Student: The target is a DUF4259 domain-containing protein from Alphaproteobacteria: MRRSLLMGTWGAGVFENDAASDWLGHLEKLGFLAITTPLGVIGEYADRKKPIPADAEQSFWAMCEVVGMAGGLTDPSQAADYSATIKRDAEKILKIPNLKRRILWALGRLEGETTELEELWDSAGEREIFRSHRERAKDAALKVLKQDE

The starting antibody Fv, with heavy (HC) and light (LC) chains each numbered sequentially, is: VH: DVQLQESGPSLVKPSQTLSLTCSVTGDSISYGKWSWIRKFPGNRLEYMGYVYYGGFTEYNPSLKSRISITRDTSKNQYYLDLNSVTTEDTATYYCANRGGYYWGQGTLVTVSA VL: DIVLTQSPATLSVTPGNSVSLSCRASQSVGKKLHWYQQKSHESPRLLIKYANKLVSGIPSRFSGSGSGTDFTLSINSVETEDFGMYFCQQSRSFPYTFGGGTKLEIK

Co-folded model of the target and the binder:
């Protein structure tokens, strides 16, 4: 297994890395306002036509899982110490304007080309495990969000 | 490989502002969490604060009115400003990345008249 | 602030013997407890994250255990390069805090 993938990452689950842990800390501090922060970073790199950093992508998948939790589709206990924040802000999270559209836009960037994060998992021979976790998080988030206009 | 290096004065007079720079190579500071930590005489470590992507910061409440952490992503540097220092701020100052995997070598700052 | 209390303050050991270092938190930190080594004139070195996850490149003689308020760093068969200071640090609640340290010294 590559050293760079192991540095700050200990599993393929969306919360099994330091980027997700840091982002969950921000969610606790900022509440629902933290939800769109990974989207802003992905947008910034996309505007500059630069590869999306692995850490930004890790935060995005953690955000998708939290959105699914807010909608009741996944168990918030997987967010451990942060489940209370997710429950408290769930309604606000689901009502964030244009959230589904922004997630779909970001997915177009992340799924259109092999990302830095996917290359790291592919190099470890575990790409399919990583993909299964991200697809579950993606599907949960998209299912619980209403289309905004 | 990722390297962090602190730079700045080694001596600061009481009531002045302590200003330090952390220069980062081998990784971008545009994303992640970038921290300042200090070690007092007697081996006591204090987590001072961090800057996170998007410019968000958290500061130790013991330093809240005196501390500022900023960054310049074009130079790949982030900074510590500590205002109104006293001799109690004499310590070795470290910059460190998210998670604590990489640390600068530390710079001793003495506050003395 | 969450207070981390490390004991003992100093631990004298003959190389080859095993030791355990204690860190106790004033309130639960879950698994968000990390261990650092610091030798004289060096920067801290991360050994263990999240109570029991060995950092890549750290010798397997280091291990960690515990959750909540009581945590242990174990060194099996201490080697001469292991002497120095050991700190625990919590990242559950800001401000993050460090323990007072345990000095591991040659007996």
């Amino acid at each position: 297994m590559r050293r760079s993938l192991l540095m700050g990452t200990w599993g393929a689950g969306v919360f099994e890395n330091d980027a997700a842990s840091d982002w969950l800390g921000h969610l606790e501090k900022l509440g629902f306002l933290a939800i769109t922060t990974p989207l802003g970073v992905i947008g910034e790199y996309a505007d500059r036509k630069k590869p999306i950093p692995a850490d930004a992508e890790q935060s995005f998948w953690a955000m998708c899982e939290v959105v699914g939790m807010a909608g009741g589709l996944t168990d918030p206990s997987q967010a451990a110490d942060y489940s209370a924040t997710i429950k408290r802000d769930a309604e606000k999270i689901l009502k964030i304007p244009n959230l589904k559209r922004r997630i779909l836009w970001a997915l177009g960037r992340l799924e259109g080309e092999t990302t830095e994060l996917e290359e790291l998992w592919d190099s470890a021979g575990e790409r399919e495990i990583f993909r299964s976790h991200r697809e579950r998080a993606k599907d949960a988030a998209l299912k619980v969000l209403k289309q905004d206009e | 490989d990722v390297q962090l290096q602190e730079s700045g004065p080694s001596l600061v007079k009481p009531s002045q502002t302590l200003s330090l720079t952390c220069s980062v190579t081998g990784d971008s500071i545009s994303y992640g969490k970038w921290s300042w930590i200090r070690k007092f005489p007697g081996n006591r470590l204090e987590y001072m604060g961090y800057v996170y992507y998007g410019g968000f910061t958290e500061y130790n409440p013991s330093l809240k009115s005196r501390i500022s952490i900023t960054r310049d992503t074009s130079k790949n540097q982030y900074y510590l400003d500590l205002n109104s220092v006293t001799t109690e701020d004499t310590a070795t100052y470290y910059c460190a990345n998210r998670g604590g995997y990489y640390w600068g070598q530390g710079t001793l700052v003495t506050v003395s008249a | 602030d969450i207070v981390l209390t490390q004991s003992p303050a100093t631990l004298s050991v003959t190389p080859g013997n095993s030791v355990s270092l204690s860190c106790r938190a004033s309130q639960s930190v879950g698994k968000k407890l990390h261990w650092y080594q610091q030798k004289s004139h060096e920067s801290p070195r991360l050994l263990i994250k999240y109570a029991n996850k060995l950092v890549s490149g750290i010798p397997s003689r280091f291990s960690g255990s515990g959750s909540g308020t009581d945590f242990t760093l174990s060194i099996n068969s201490v080697e001469t390069e292991d002497f120095g200071m050991y700190f625990c640090q919590q990242s559950r609640s800001f401000p993050y805090t460090f323990g007072g340290g345990t000095k591991l010294e040659i007996k």

Tutor: All structures and outcomes here are computed predictions, not measurements.

Student: What happens with HC Glu58Gln + LC Tyr50Trp? Glu58 forms a salt bridge with target Lys29, while Tyr50 rests on target Trp10 and hydrogen-bonds to Asp18.

Tutor: This mutant comes out far behind the starting design in the prediction. It has no reliable pose, so its contacts are unknown. Losing the charge or enlarging the ring could each be responsible.

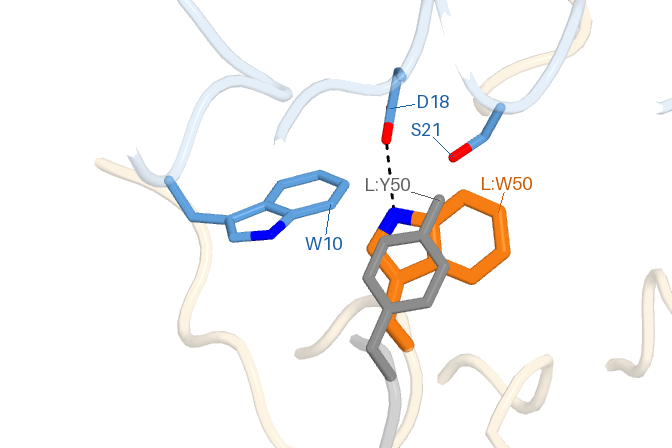
LC Tyr50Trp near target Trp10, Asp18 and Ser21, with the old side chain gray, the new one orange and target residues blue. Each close-up shows one of several predicted models, with close polar atoms joined by dashes; only those that persist from model to model count as bonds in the text.

Student: And HC Tyr53Phe + LC Lys32Leu? Tyr53 lies against target Thr37 and Val41; Lys32 hydrogen-bonds to target Ser21 and touches Tyr82.

Tutor: The prediction puts it about level, so the start remains the working design. Phe53 keeps the same partners, and Leu32 gives up the hydrogen bond but meets target Asp81 and Tyr82. Nonpolar contact seems an adequate substitute in this pair.

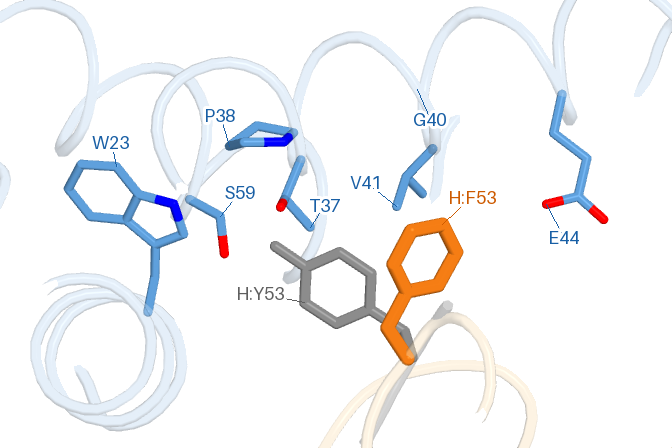
HC Tyr53Phe near target Thr37, Val41 and Glu44.

Student: What about HC Gly32Ser + HC Arg98Tyr? Gly32 has no stable contact, and Arg98, in CDR-H3, forms salt bridges with target Asp22 and Asp55.

Tutor: It comes out behind. Tyr98 touches Asp22 without pairing charges, Ser32 only grazes Asp55, and HC Tyr52 loses contact with Asp22. A bulky neutral ring may suit this acidic patch poorly, though the serine could also be the cost.

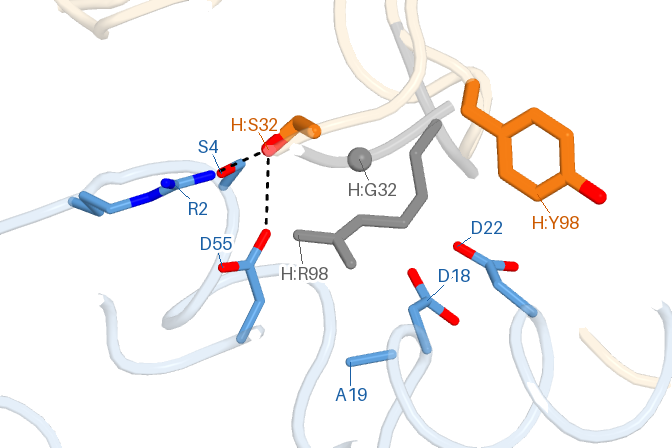
HC Gly32Ser + HC Arg98Tyr near target Asp22 and Asp55.

Student: How does HC Tyr52Phe + LC Lys32Arg fare? Tyr52 contacts target Asp22 and His26 and hydrogen-bonds to the Trp23 backbone. Lys32 has its Ser21 and Tyr82 contacts.

Tutor: Far behind the working design. Phe52 keeps the ring contacts but lacks the hydroxyl for the backbone bond, while Arg32 hydrogen-bonds to both Ser21 and Tyr82. That makes the hydroxyl the likelier loss, but neither replacement is isolated.

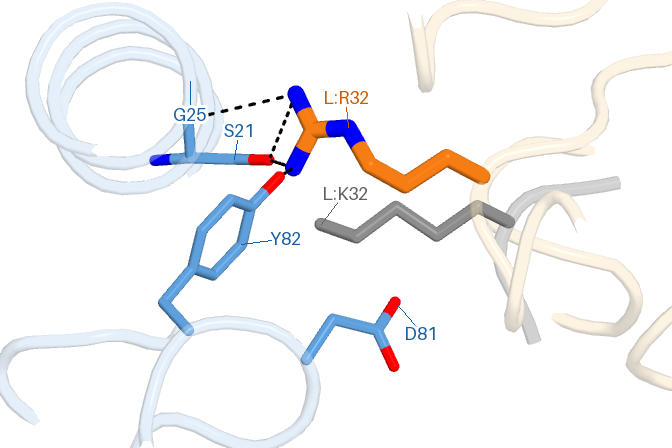
LC Lys32Arg near target Ser21 and Tyr82.

Student: What does HC Ser30Thr do? This CDR-H1 serine only brushes target Tyr45.

Tutor: It comes out ahead in the prediction and becomes the working design. Thr30 now sits against Tyr45, probably because its extra methyl group gives the aromatic ring more surface to rest on.

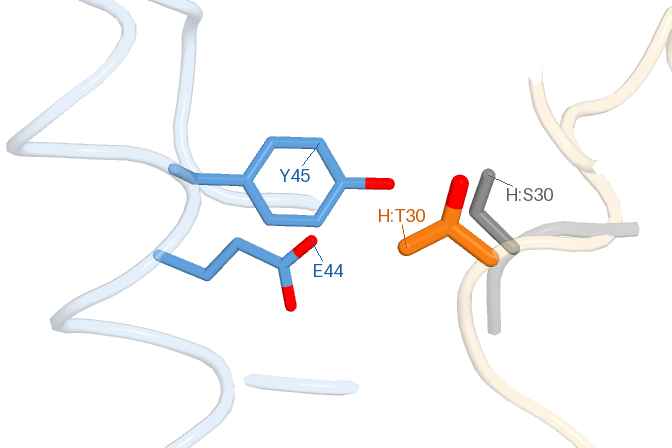
HC Ser30Thr beside target Glu44 and Tyr45.

Student: And LC Lys53Tyr? The lysine, in CDR-L2, lies along target Trp10.

Tutor: The prediction places this mutant behind. Tyr53 keeps Trp10 and reaches target Met1, while LC Lys32 loses a hydrogen bond it makes to target Tyr82 in the working design. The flexible, charged lysine may fit better, but the local contacts don't explain the drop.

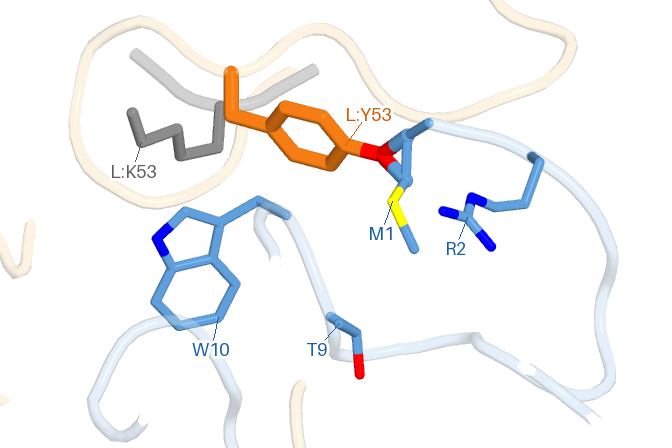
LC Lys53Tyr near target Met1 and Trp10.

Student: What about HC Tyr52His + LC Arg92Ile? Tyr52 now contacts just target His26, and Arg92 forms salt bridges with target Glu28 and Asp81.

Tutor: It falls far behind. His52 holds no lasting contact, and Ile92 only skims target Tyr82. The pose shifts, and HC Tyr31 leaves target Val41, Asp55 and Ala56. Losing both the ring contact and the charge pairing plausibly unseats the antibody.

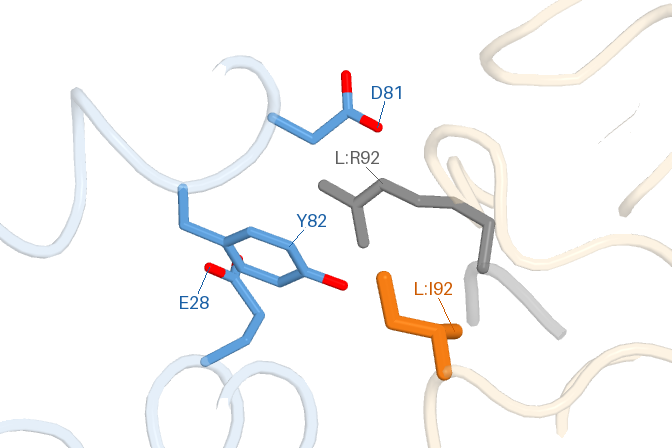
LC Arg92Ile near target Glu28, Asp81 and Tyr82.

Student: And LC Gly30Gln + LC Arg92Val? Gly30 grazes target Asp81, which shares Arg92 with Glu28.

Tutor: This one comes out behind. Gln30 hydrogen-bonds to Asp81, but Val92 has no steady partner. LC Lys32 switches from target Ser21 and Tyr82 to a salt bridge with Asp81. Both mutants lacking Arg92 trail, suggesting that this acidic pair prefers a long, positive side chain.

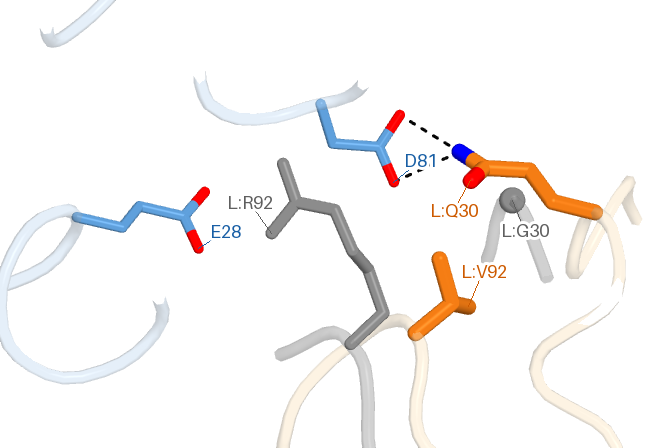
LC Gly30Gln + LC Arg92Val near target Glu28 and Asp81.

Student: How about HC Phe56Gly + LC Lys32Asn? Phe56 covers target His26 and Leu30; Lys32 hydrogen-bonds to target Ser21 and Tyr82.

Tutor: The prediction leaves it far behind. Gly56 loses the ring's contacts, Asn32 keeps only the Tyr82 bond, and a shifted pose again pulls HC Tyr31 from its site. Since leucine at LC 32 is tolerated in another mutant, the missing ring is the stronger suspect.

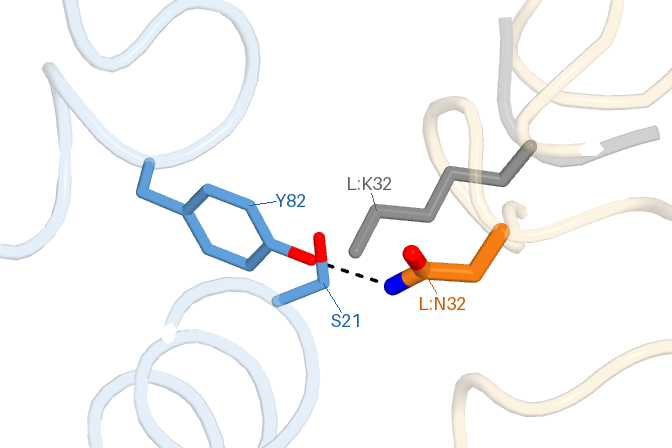
LC Lys32Asn near target Ser21 and Tyr82.

Student: What comes of HC Tyr101Met + LC Val29Asn? Tyr101 touches target Met7 and Gly8 and hydrogen-bonds to Asp18. Val29 has only faint contact with target Asp81.

Tutor: It is roughly even, and the working design stays. Met101 retains only Met7, and Asn29 remains peripheral. LC Tyr50 also loses its Asp18 bond, while LC Lys49 gains contact with target Trp10. Those hydrogen bonds to Asp18 appear dispensable here.

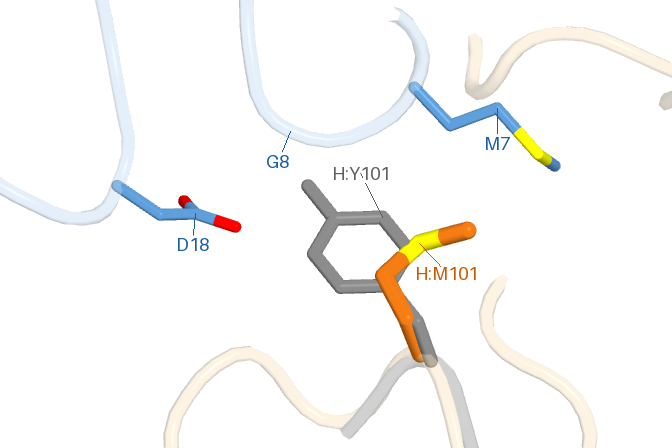
HC Tyr101Met near target Met7, Gly8 and Asp18.

Student: And HC Tyr52Trp + LC Lys53Gly? These residues rest on target His26 and Trp10, respectively.

Tutor: The mutant comes out behind. Trp52 still meets His26, but Gly53 leaves Trp10. The pose moves, taking HC Tyr31 off target Val41 and Ala56, and HC Phe56 off Leu30. The larger ring may crowd the site, or the lysine may be missed.

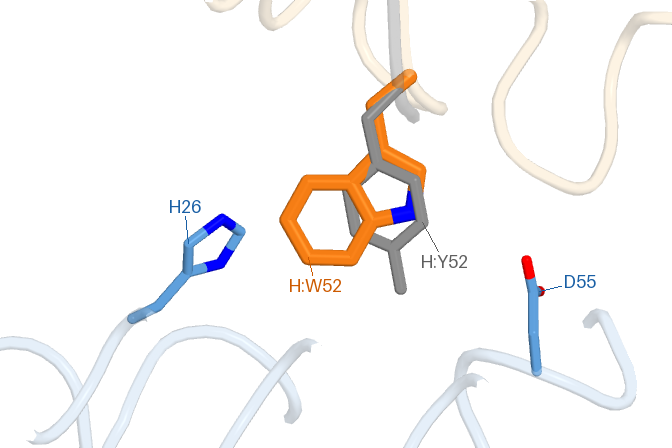
HC Tyr52Trp near target His26 and Asp55, with the old binder laid onto the new pose.

Student: What about HC Ser28Glu + LC Tyr50Met? Ser28 hydrogen-bonds to target Tyr45. Tyr50 lies on target Trp10 and bonds to Asp18 and Ser21.

Tutor: This pair comes out ahead in the prediction, and both replacements join the working design. Glu28 keeps the Tyr45 bond, lies against that ring and adds salt bridges to target Arg48 and Lys50. Met50 keeps Trp10 without the hydrogen bonds. The longer, negative side chain reaching a basic patch is the likely gain, though it isn't tested alone.

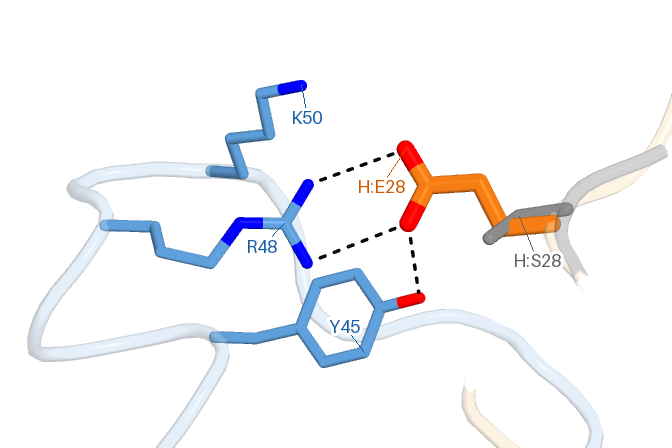
HC Ser28Glu near target Tyr45, Arg48 and Lys50.

Student: And HC Phe56Tyr + HC Arg98Pro? Phe56 contacts target His26 and Leu30, while Arg98 touches target Asp18 and forms salt bridges with Asp22 and Asp55.

Tutor: The prediction puts it ahead, and both carry forward. Tyr56 keeps the same partners, Pro98 only brushes Asp22, and HC Tyr101 gains a hydrogen bond to Asp18. The contacts explain little; proline might stiffen CDR-H3 in a useful shape. Arg98's salt bridges are evidently not essential, so their loss alone may not explain the Arg98Tyr mutant's result.

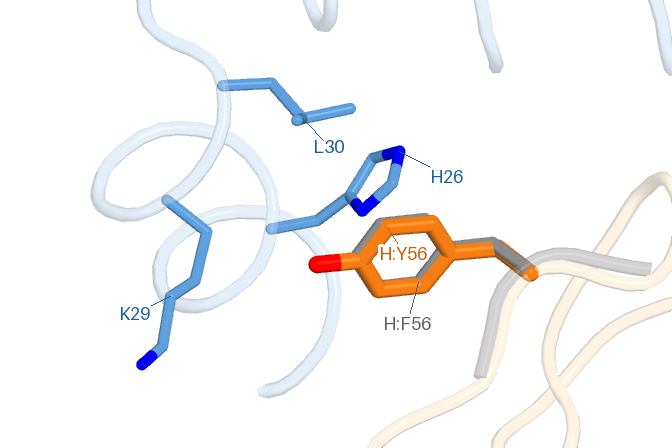
HC Phe56Tyr near target His26, Lys29 and Leu30.

Student: What does HC Glu58Pro do? The glutamate still pairs with target Lys29.

Tutor: It comes out behind and is not kept. Pro58 makes no stable contact, and HC Tyr56 trades target Leu30 for Lys29. The lost salt bridge probably matters, consistent with the Glu58Gln mutant, although proline may also distort the backbone.

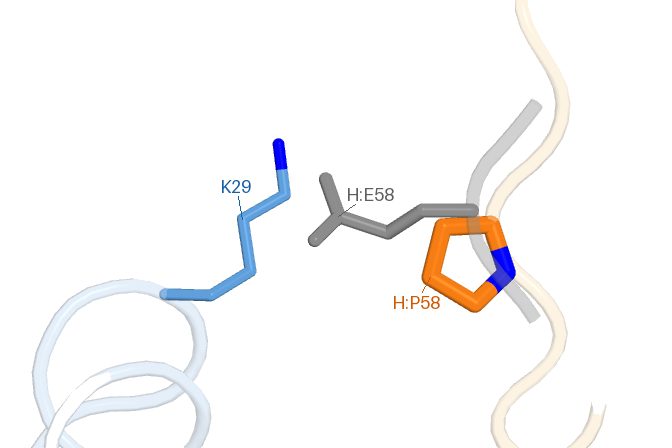
HC Glu58Pro beside target Lys29.

Student: Which design is best overall?

Tutor: The one carrying HC Ser28Glu + HC Ser30Thr + HC Phe56Tyr + HC Arg98Pro + LC Tyr50Met. It comes out far ahead of the start, with a confidently predicted interface: VH: DVQLQESGPSLVKPSQTLSLTCSVTGDEITYGKWSWIRKFPGNRLEYMGYVYYGGYTEYNPSLKSRISITRDTSKNQYYLDLNSVTTEDTATYYCANPGGYYWGQGTLVTVSA VL: DIVLTQSPATLSVTPGNSVSLSCRASQSVGKKLHWYQQKSHESPRLLIKMANKLVSGIPSRFSGSGSGTDFTLSINSVETEDFGMYFCQQSRSFPYTFGGGTKLEIK

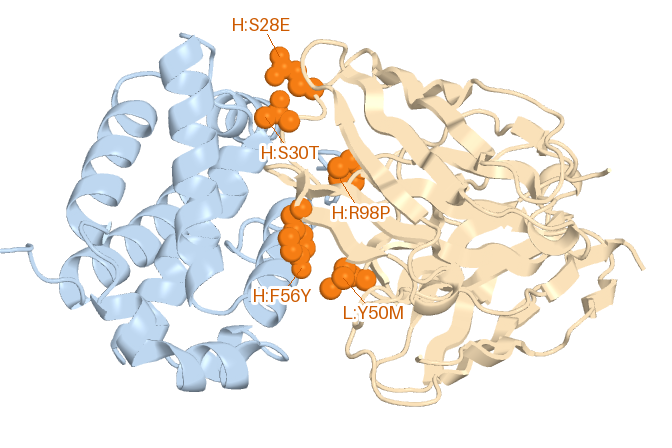
The whole final complex, with the target pale blue, the binder pale orange and side chains that differ from the start as orange spheres.

Student: So what does this target want from a binder?

Tutor: The predictions favor an aromatic core along its helices: HC Tyr31 against target Val41, Asp55, Ala56 and Ser59, a ring at HC 53 against Thr37 and Val41, and HC Tyr52 and Tyr56 over His26 and Leu30. HC Thr30 adds a small nonpolar contact with target Tyr45.

Around that core, they favor complementary charges: HC Glu28 for target Arg48 and Lys50, HC Glu58 for target Lys29, and LC Arg92 for target Glu28 and Asp81. Target Trp10 is served by flexible chains at LC Met50 and Lys53. HC 98 can take proline, and HC 101 and LC 32 tolerate some nonpolar replacements.

They disfavor replacing HC Tyr52, stripping the ring from HC 56, removing the charge at HC 58 or LC 92, and putting larger rings beside target Trp10. Much of this rests on paired replacements, so the firmest single-position lessons are threonine over serine at HC 30, lysine over tyrosine at LC 53, and glutamate over proline at HC 58.